# Designing a minibinder for a helical face of a VapC toxin

The surface covered by the binder consists of neighbouring helices and the loops that leave them, and offers a mixture of hydrophobic side chains, acidic groups and exposed backbone. It belongs to a VapC family toxin from a type II toxin-antitoxin system of Ornithinimicrobium. The binder is a helical protein of 66 residues.

Target sequence: MSALYVDSSALCKLVAEEEHTAAMHRLWTTHDGDLVSSDLARTEVMRQAGRCDPPRGSEARAVLDALVLVPLLTRITQGAGTLGPPSLRSLAALHLMTALELGDDLVGVVTYDERQAEAARHLGLPVITPR

Starting binder: NSGFNMPDFLLIAAFFAKVKHMESESEVIEEAEKLIKKLKDRGADKETIEILEKRLERYRKRKAAQ

All structures and outcomes here are model predictions, and experiments might show otherwise. Each step modifies the parent, meaning the best design so far, and a variant takes its place only by outranking it.

## The N-terminal loop and the adjoining helices

The first step is S2D, at a binder loop serine with no steady target contact. Once it is made, the binder is predicted to grip about as tightly as the parent. The aspartate finds no partner either, and the binder's F9 loses contact with the target's V63 at no evident cost.

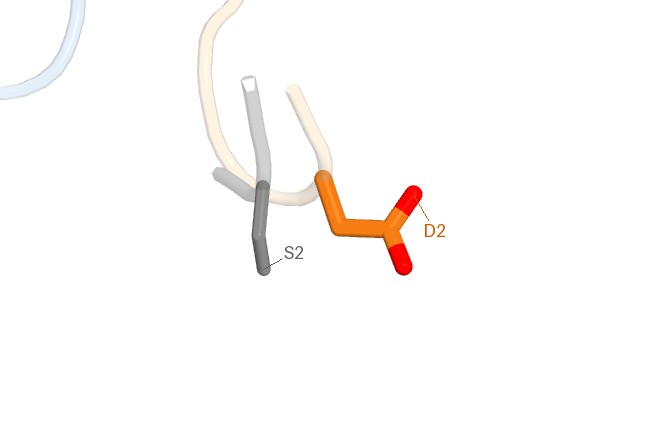
S2D, with no target residue near enough to draw; close-ups show old side chains in gray, new ones in orange and target residues in blue. The close-ups each come from a single predicted structure, whose polar contacts are dashed; the text counts only contacts that most of the models share.

F9Y alters a helix 1 phenylalanine that rests against the target's L14, H25, W28 and V63. Its predicted effect is to weaken binding greatly. The variant cannot be placed with confidence, but the added hydroxyl plausibly lacks room or a hydrogen-bond partner in this largely nonpolar site.

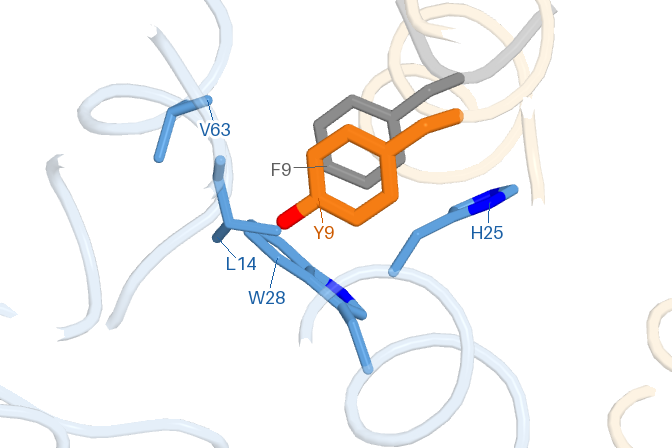
F9Y laid onto the parent's pose, with target L14, H25, W28 and V63.

N1E/F4Y changes two loop residues: N1 touches the target's A22, and F4 lies across its E17, T21, A22 and H25. In this variant the modelled hold is weaker. No reliable pose emerges, and the cost cannot be divided between the charge and the hydroxyl.

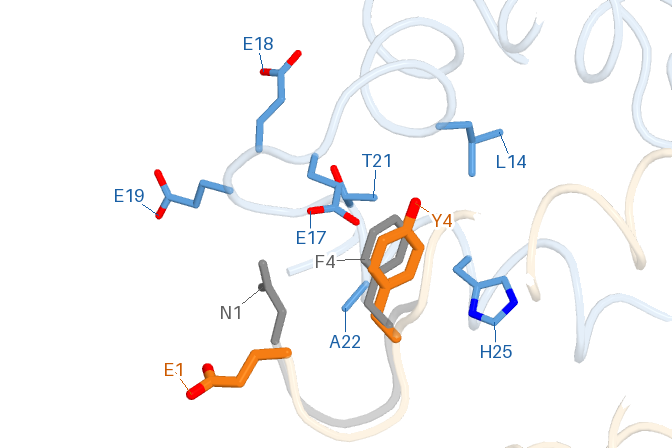
N1E/F4Y near target residues including E17, T21, A22 and H25.

F16H/R62L replaces a helix 1 ring lying against the target's W28 and a helix 3 arginine paired with its D32. Against the parent, it ranks lower for predicted binding. Its pose is uncertain; a more polar ring and the removal of a salt bridge could each contribute.

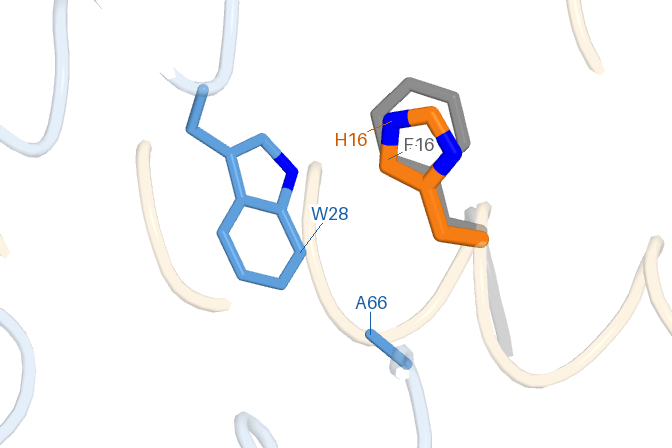
F16H beside target W28 and A66.

F4L/K54A returns to the ring spanning target E17, T21, A22 and H25, and shortens a helix 3 lysine without steady contacts. With both changes, the binder is expected to grip far more tightly, and this becomes the parent. L4 touches only H25, A54 touches nothing, and binder M6, F9 and L52 each lose a contact. These contacts do not explain the gain. Alanine may stabilize helix 3, but neither change is tested alone.

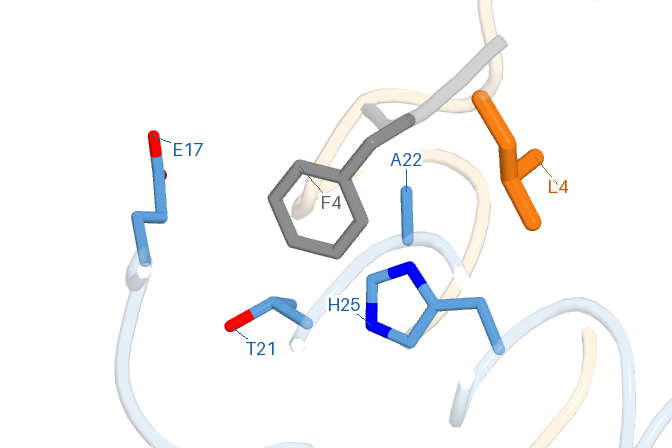
F4L with target E17, T21, A22 and H25.

## Along helices 1 and 3

K61E reverses the charge of a helix 3 residue that has no steady target contact. The change leaves predicted binding much as it is. The glutamate is equally unengaged, and a salt bridge between binder E47 and target R26 disappears, suggesting that this pair matters little.

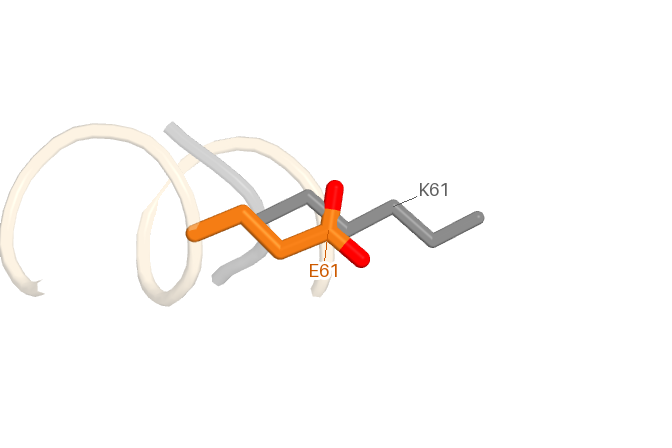
K61E, with no target residue close enough to appear.

F16L/R58K alters the ring against target W28 and an arginine bridging to target D32. The variant's computed hold is weaker. Both contacts survive, although the E47 bridge again goes. Leucine and lysine may reproduce the original interactions imperfectly, and this step cannot separate them.

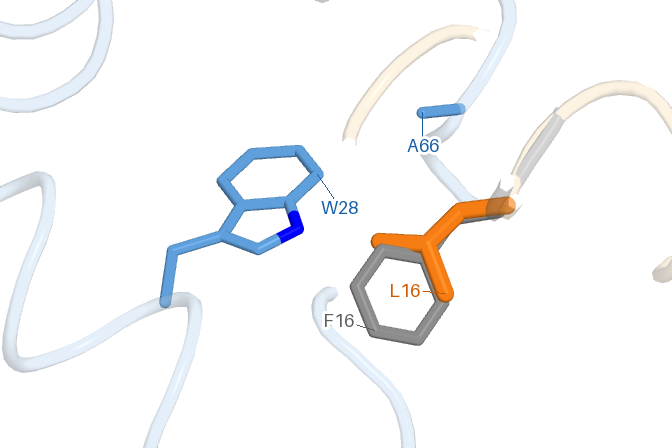
F16L next to target W28 and A66.

M6P/S24N changes a helix 1 methionine touching target E17 and H25, along with a loop serine that has no steady contact. It ranks far below the parent for predicted binding. P6 retains only E17, while N24 gains no partner. Proline removes a long nonpolar side chain and restricts the backbone, making it the likelier cause, though this is not isolated.

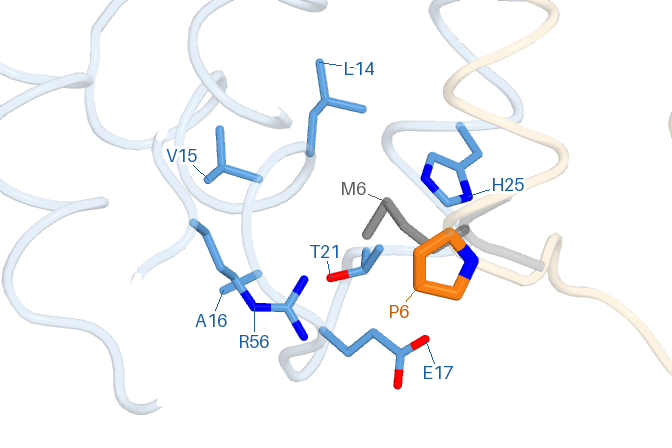
M6P among target residues including V15, E17, T21 and H25.

A13L enlarges a helix 1 alanine that only grazes the target's A62 and A66. Once it is made, the predicted grip is tighter, and the variant becomes the parent. Leucine reaches target W28, A62, V63 and A66, apparently filling a hydrophobic hollow between two helices. Binder L4 also gains a backbone hydrogen bond to H25, while M6 leaves H25 and the E47 bridge is lost.

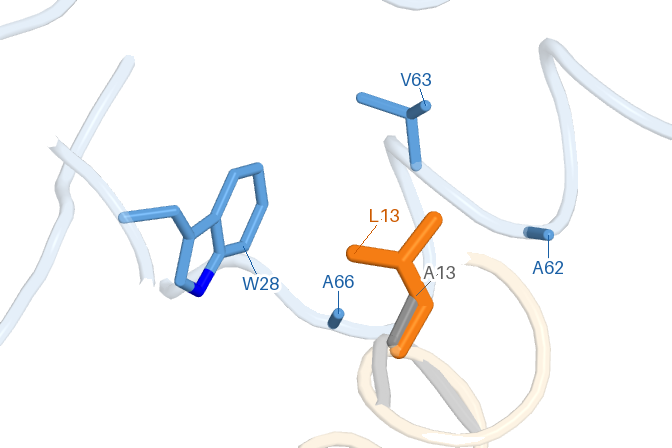
A13L with target W28, A62, V63 and A66.

## The end of the W28 helix and the binder's loops

R55K replaces a helix 3 arginine that hydrogen-bonds to the backbone of target W28, T29 and H31. The change weakens modelled binding. Lysine keeps T29 and H31 but misses W28, and binder R62 loses its bridge to D32. Arginine's broad guanidinium group can probably serve more of the carbonyls at this helix end than a single amine can.

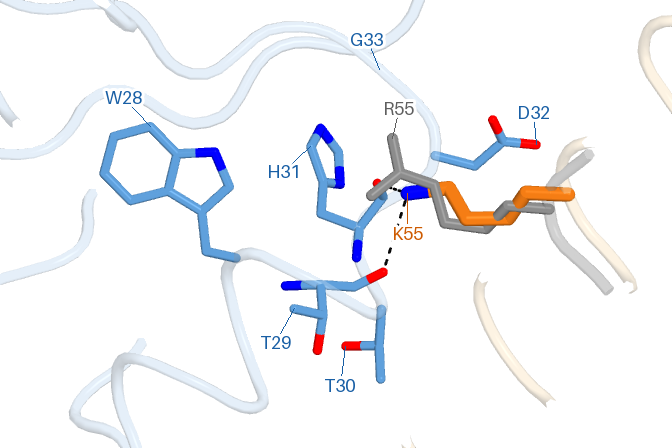
R55K beside the target stretch from W28 to G33.

L4F/R55K combines that replacement of the backbone-binding arginine with a change to the leucine on target H25. Here the predicted hold is weaker. F4 recovers its four earlier contacts but lacks the backbone hydrogen bond, and binder M6 and I12 gain target E59 and T29 respectively. K55 again misses W28, which could account for the decline by itself.

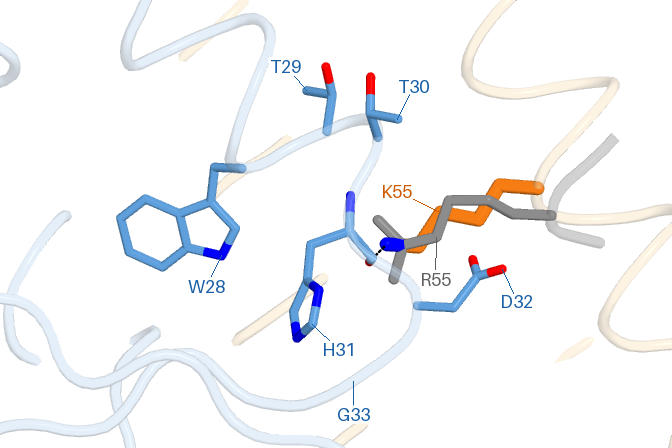
R55K from the double variant, with target W28 through G33.

S2P revisits the binder's loop serine, still without a steady contact. It ranks about level with the parent for predicted binding. Proline makes no contact either, so this position seems indifferent to both charge and backbone rigidity.

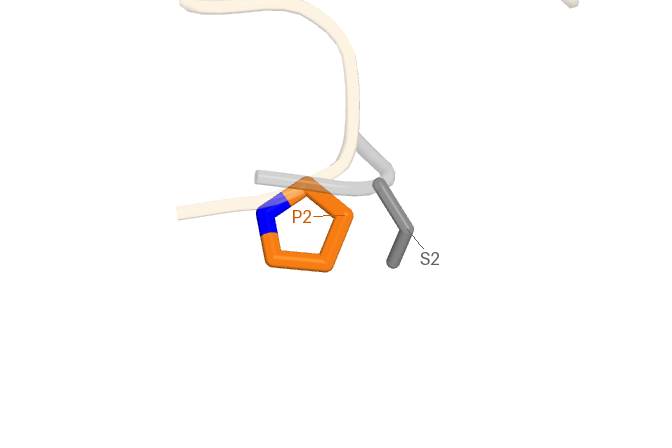
S2P, with no target residue within drawing distance.

R55N puts a short, neutral amide in place of the arginine bonded to target W28, T29 and H31. With it, the binder is expected to grip more loosely. Asparagine reaches only the T29 backbone, and a new contact between binder F16 and target A66 does not compensate. Polarity without reach or charge appears insufficient.

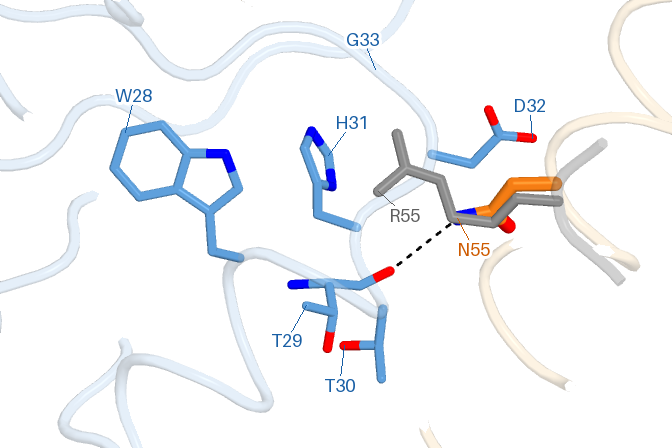
R55N alongside target residues W28 to G33.

L4F/E25M changes the leucine on target H25 and a glutamate in the binder's helix 2 that has no steady contact. The pair leaves computed binding about the same, so the parent stands. F4 again trades the backbone hydrogen bond for wider packing, M25 touches nothing, and binder I12, E47 and R58 gain contacts. Unless M25 masks a loss, either residue serves at position 4, which cautions against crediting F4L for the earlier gain.

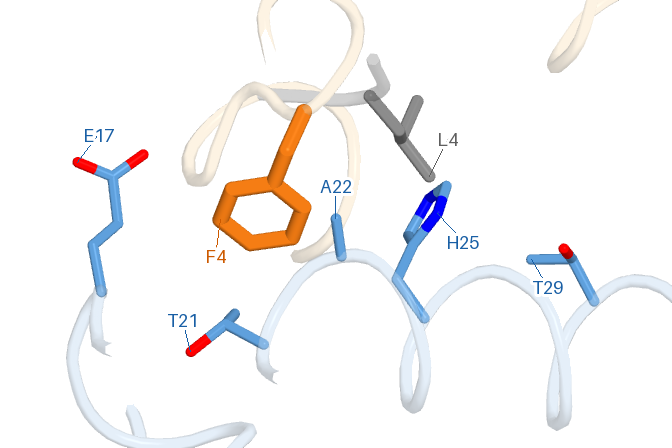
L4F with target E17, T21, A22, H25 and T29.

R55L exchanges the arginine and its bonds to the backbone of target W28, T29 and H31 for a hydrocarbon side chain. The predicted hold is far weaker, and no dependable pose is found. Leucine cannot donate side-chain hydrogen bonds, which probably explains why it fares worse than lysine or asparagine.

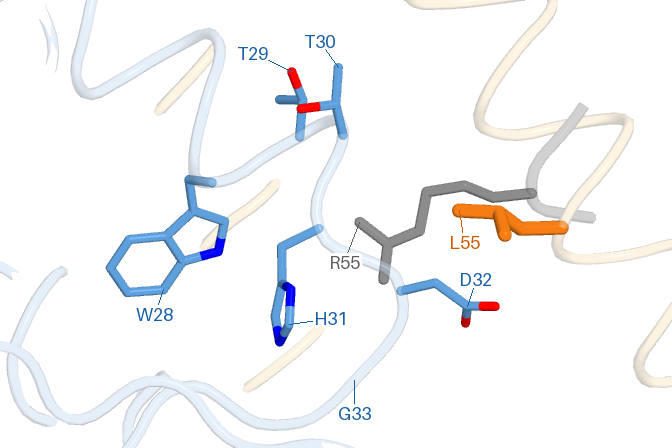
R55L with the target segment from W28 to G33.

## The patch between W28 and A66

F16L, now on its own, replaces the binder's ring against target W28. It ranks below the parent for predicted binding. Leucine still touches W28 and adds A66, so the loss probably reflects poorer packing than a flat aromatic ring achieves against tryptophan. This change may also suffice to explain the F16L/R58K result.

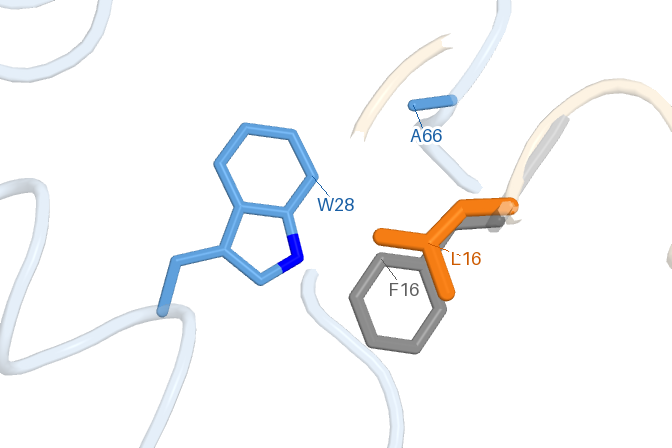
The single change F16L, with target W28 and A66.

L13I rearranges the binder side chain seated among target W28, A62, V63 and A66. Once it is made, the modelled grip is far looser. Isoleucine misses A66, and contacts gained by binder M6, I12 and E47 do not make up the loss. Branching next to the backbone probably suits both the hollow and the binder's helix less well.

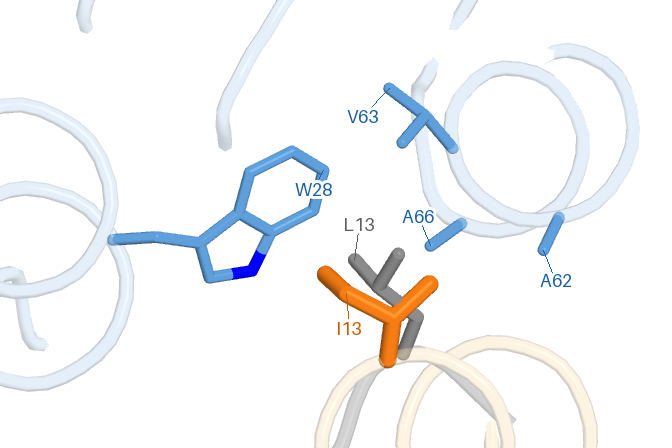
L13I among target W28, A62, V63 and A66.

A17H enlarges a helix 1 alanine that sits against target D65. Its predicted effect is to weaken binding. Histidine keeps that contact and adds a hydrogen bond to the D65 backbone, while binder I12 gains target T29. The contacts do not explain the decline, although crowding or the cost of burying a polar ring might.

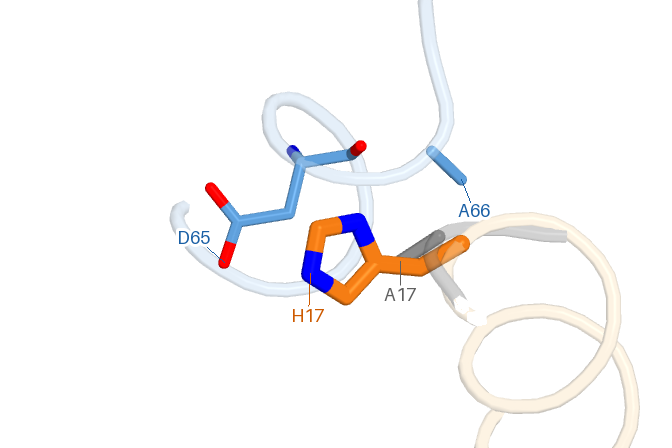
A17H beside target D65 and A66.

## What the target asks of a binder

The best design carries F4L, A13L and K54A. It ranks far above the starting binder for predicted binding, and its interface is modelled with confidence.

Final binder: NSGLNMPDFLLILAFFAKVKHMESESEVIEEAEKLIKKLKDRGADKETIEILEARLERYRKRKAAQ

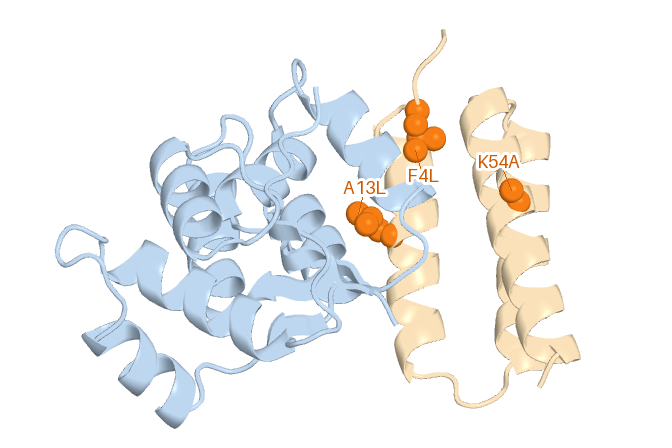
The final complex, with the target pale blue, the binder pale orange and side chains that differ from the start as orange spheres.

The predictions favor a hydrophobic face on the binder's helix 1, arranged around the target's W28: phenylalanine at 9, leucine at 13 and phenylalanine at 16, followed by a small alanine at 17. Backbone hydrogen bonds flank this patch. Binder R55 supplies them at target W28, T29 and H31, and outperforms every replacement tried; binder K20, never varied, supplies them at D65 and L67. Binder R58 and R62 pair with the target's D32, although their separate contributions are untested.

Leucine at binder position 4 and alanine at 54 are favored as a pair, with phenylalanine apparently acceptable at 4, while positions 2 and 61 tolerate the changes tried. The predictions argue against a hydroxyl at 9, isoleucine at 13, loss of the ring at 16, histidine at 17, any shorter or nonpolar substitute tried at 55 and, less certainly, proline at 6. On this surface, side-chain shape and hydrogen-bond geometry appear to be better guides than the number of contacts.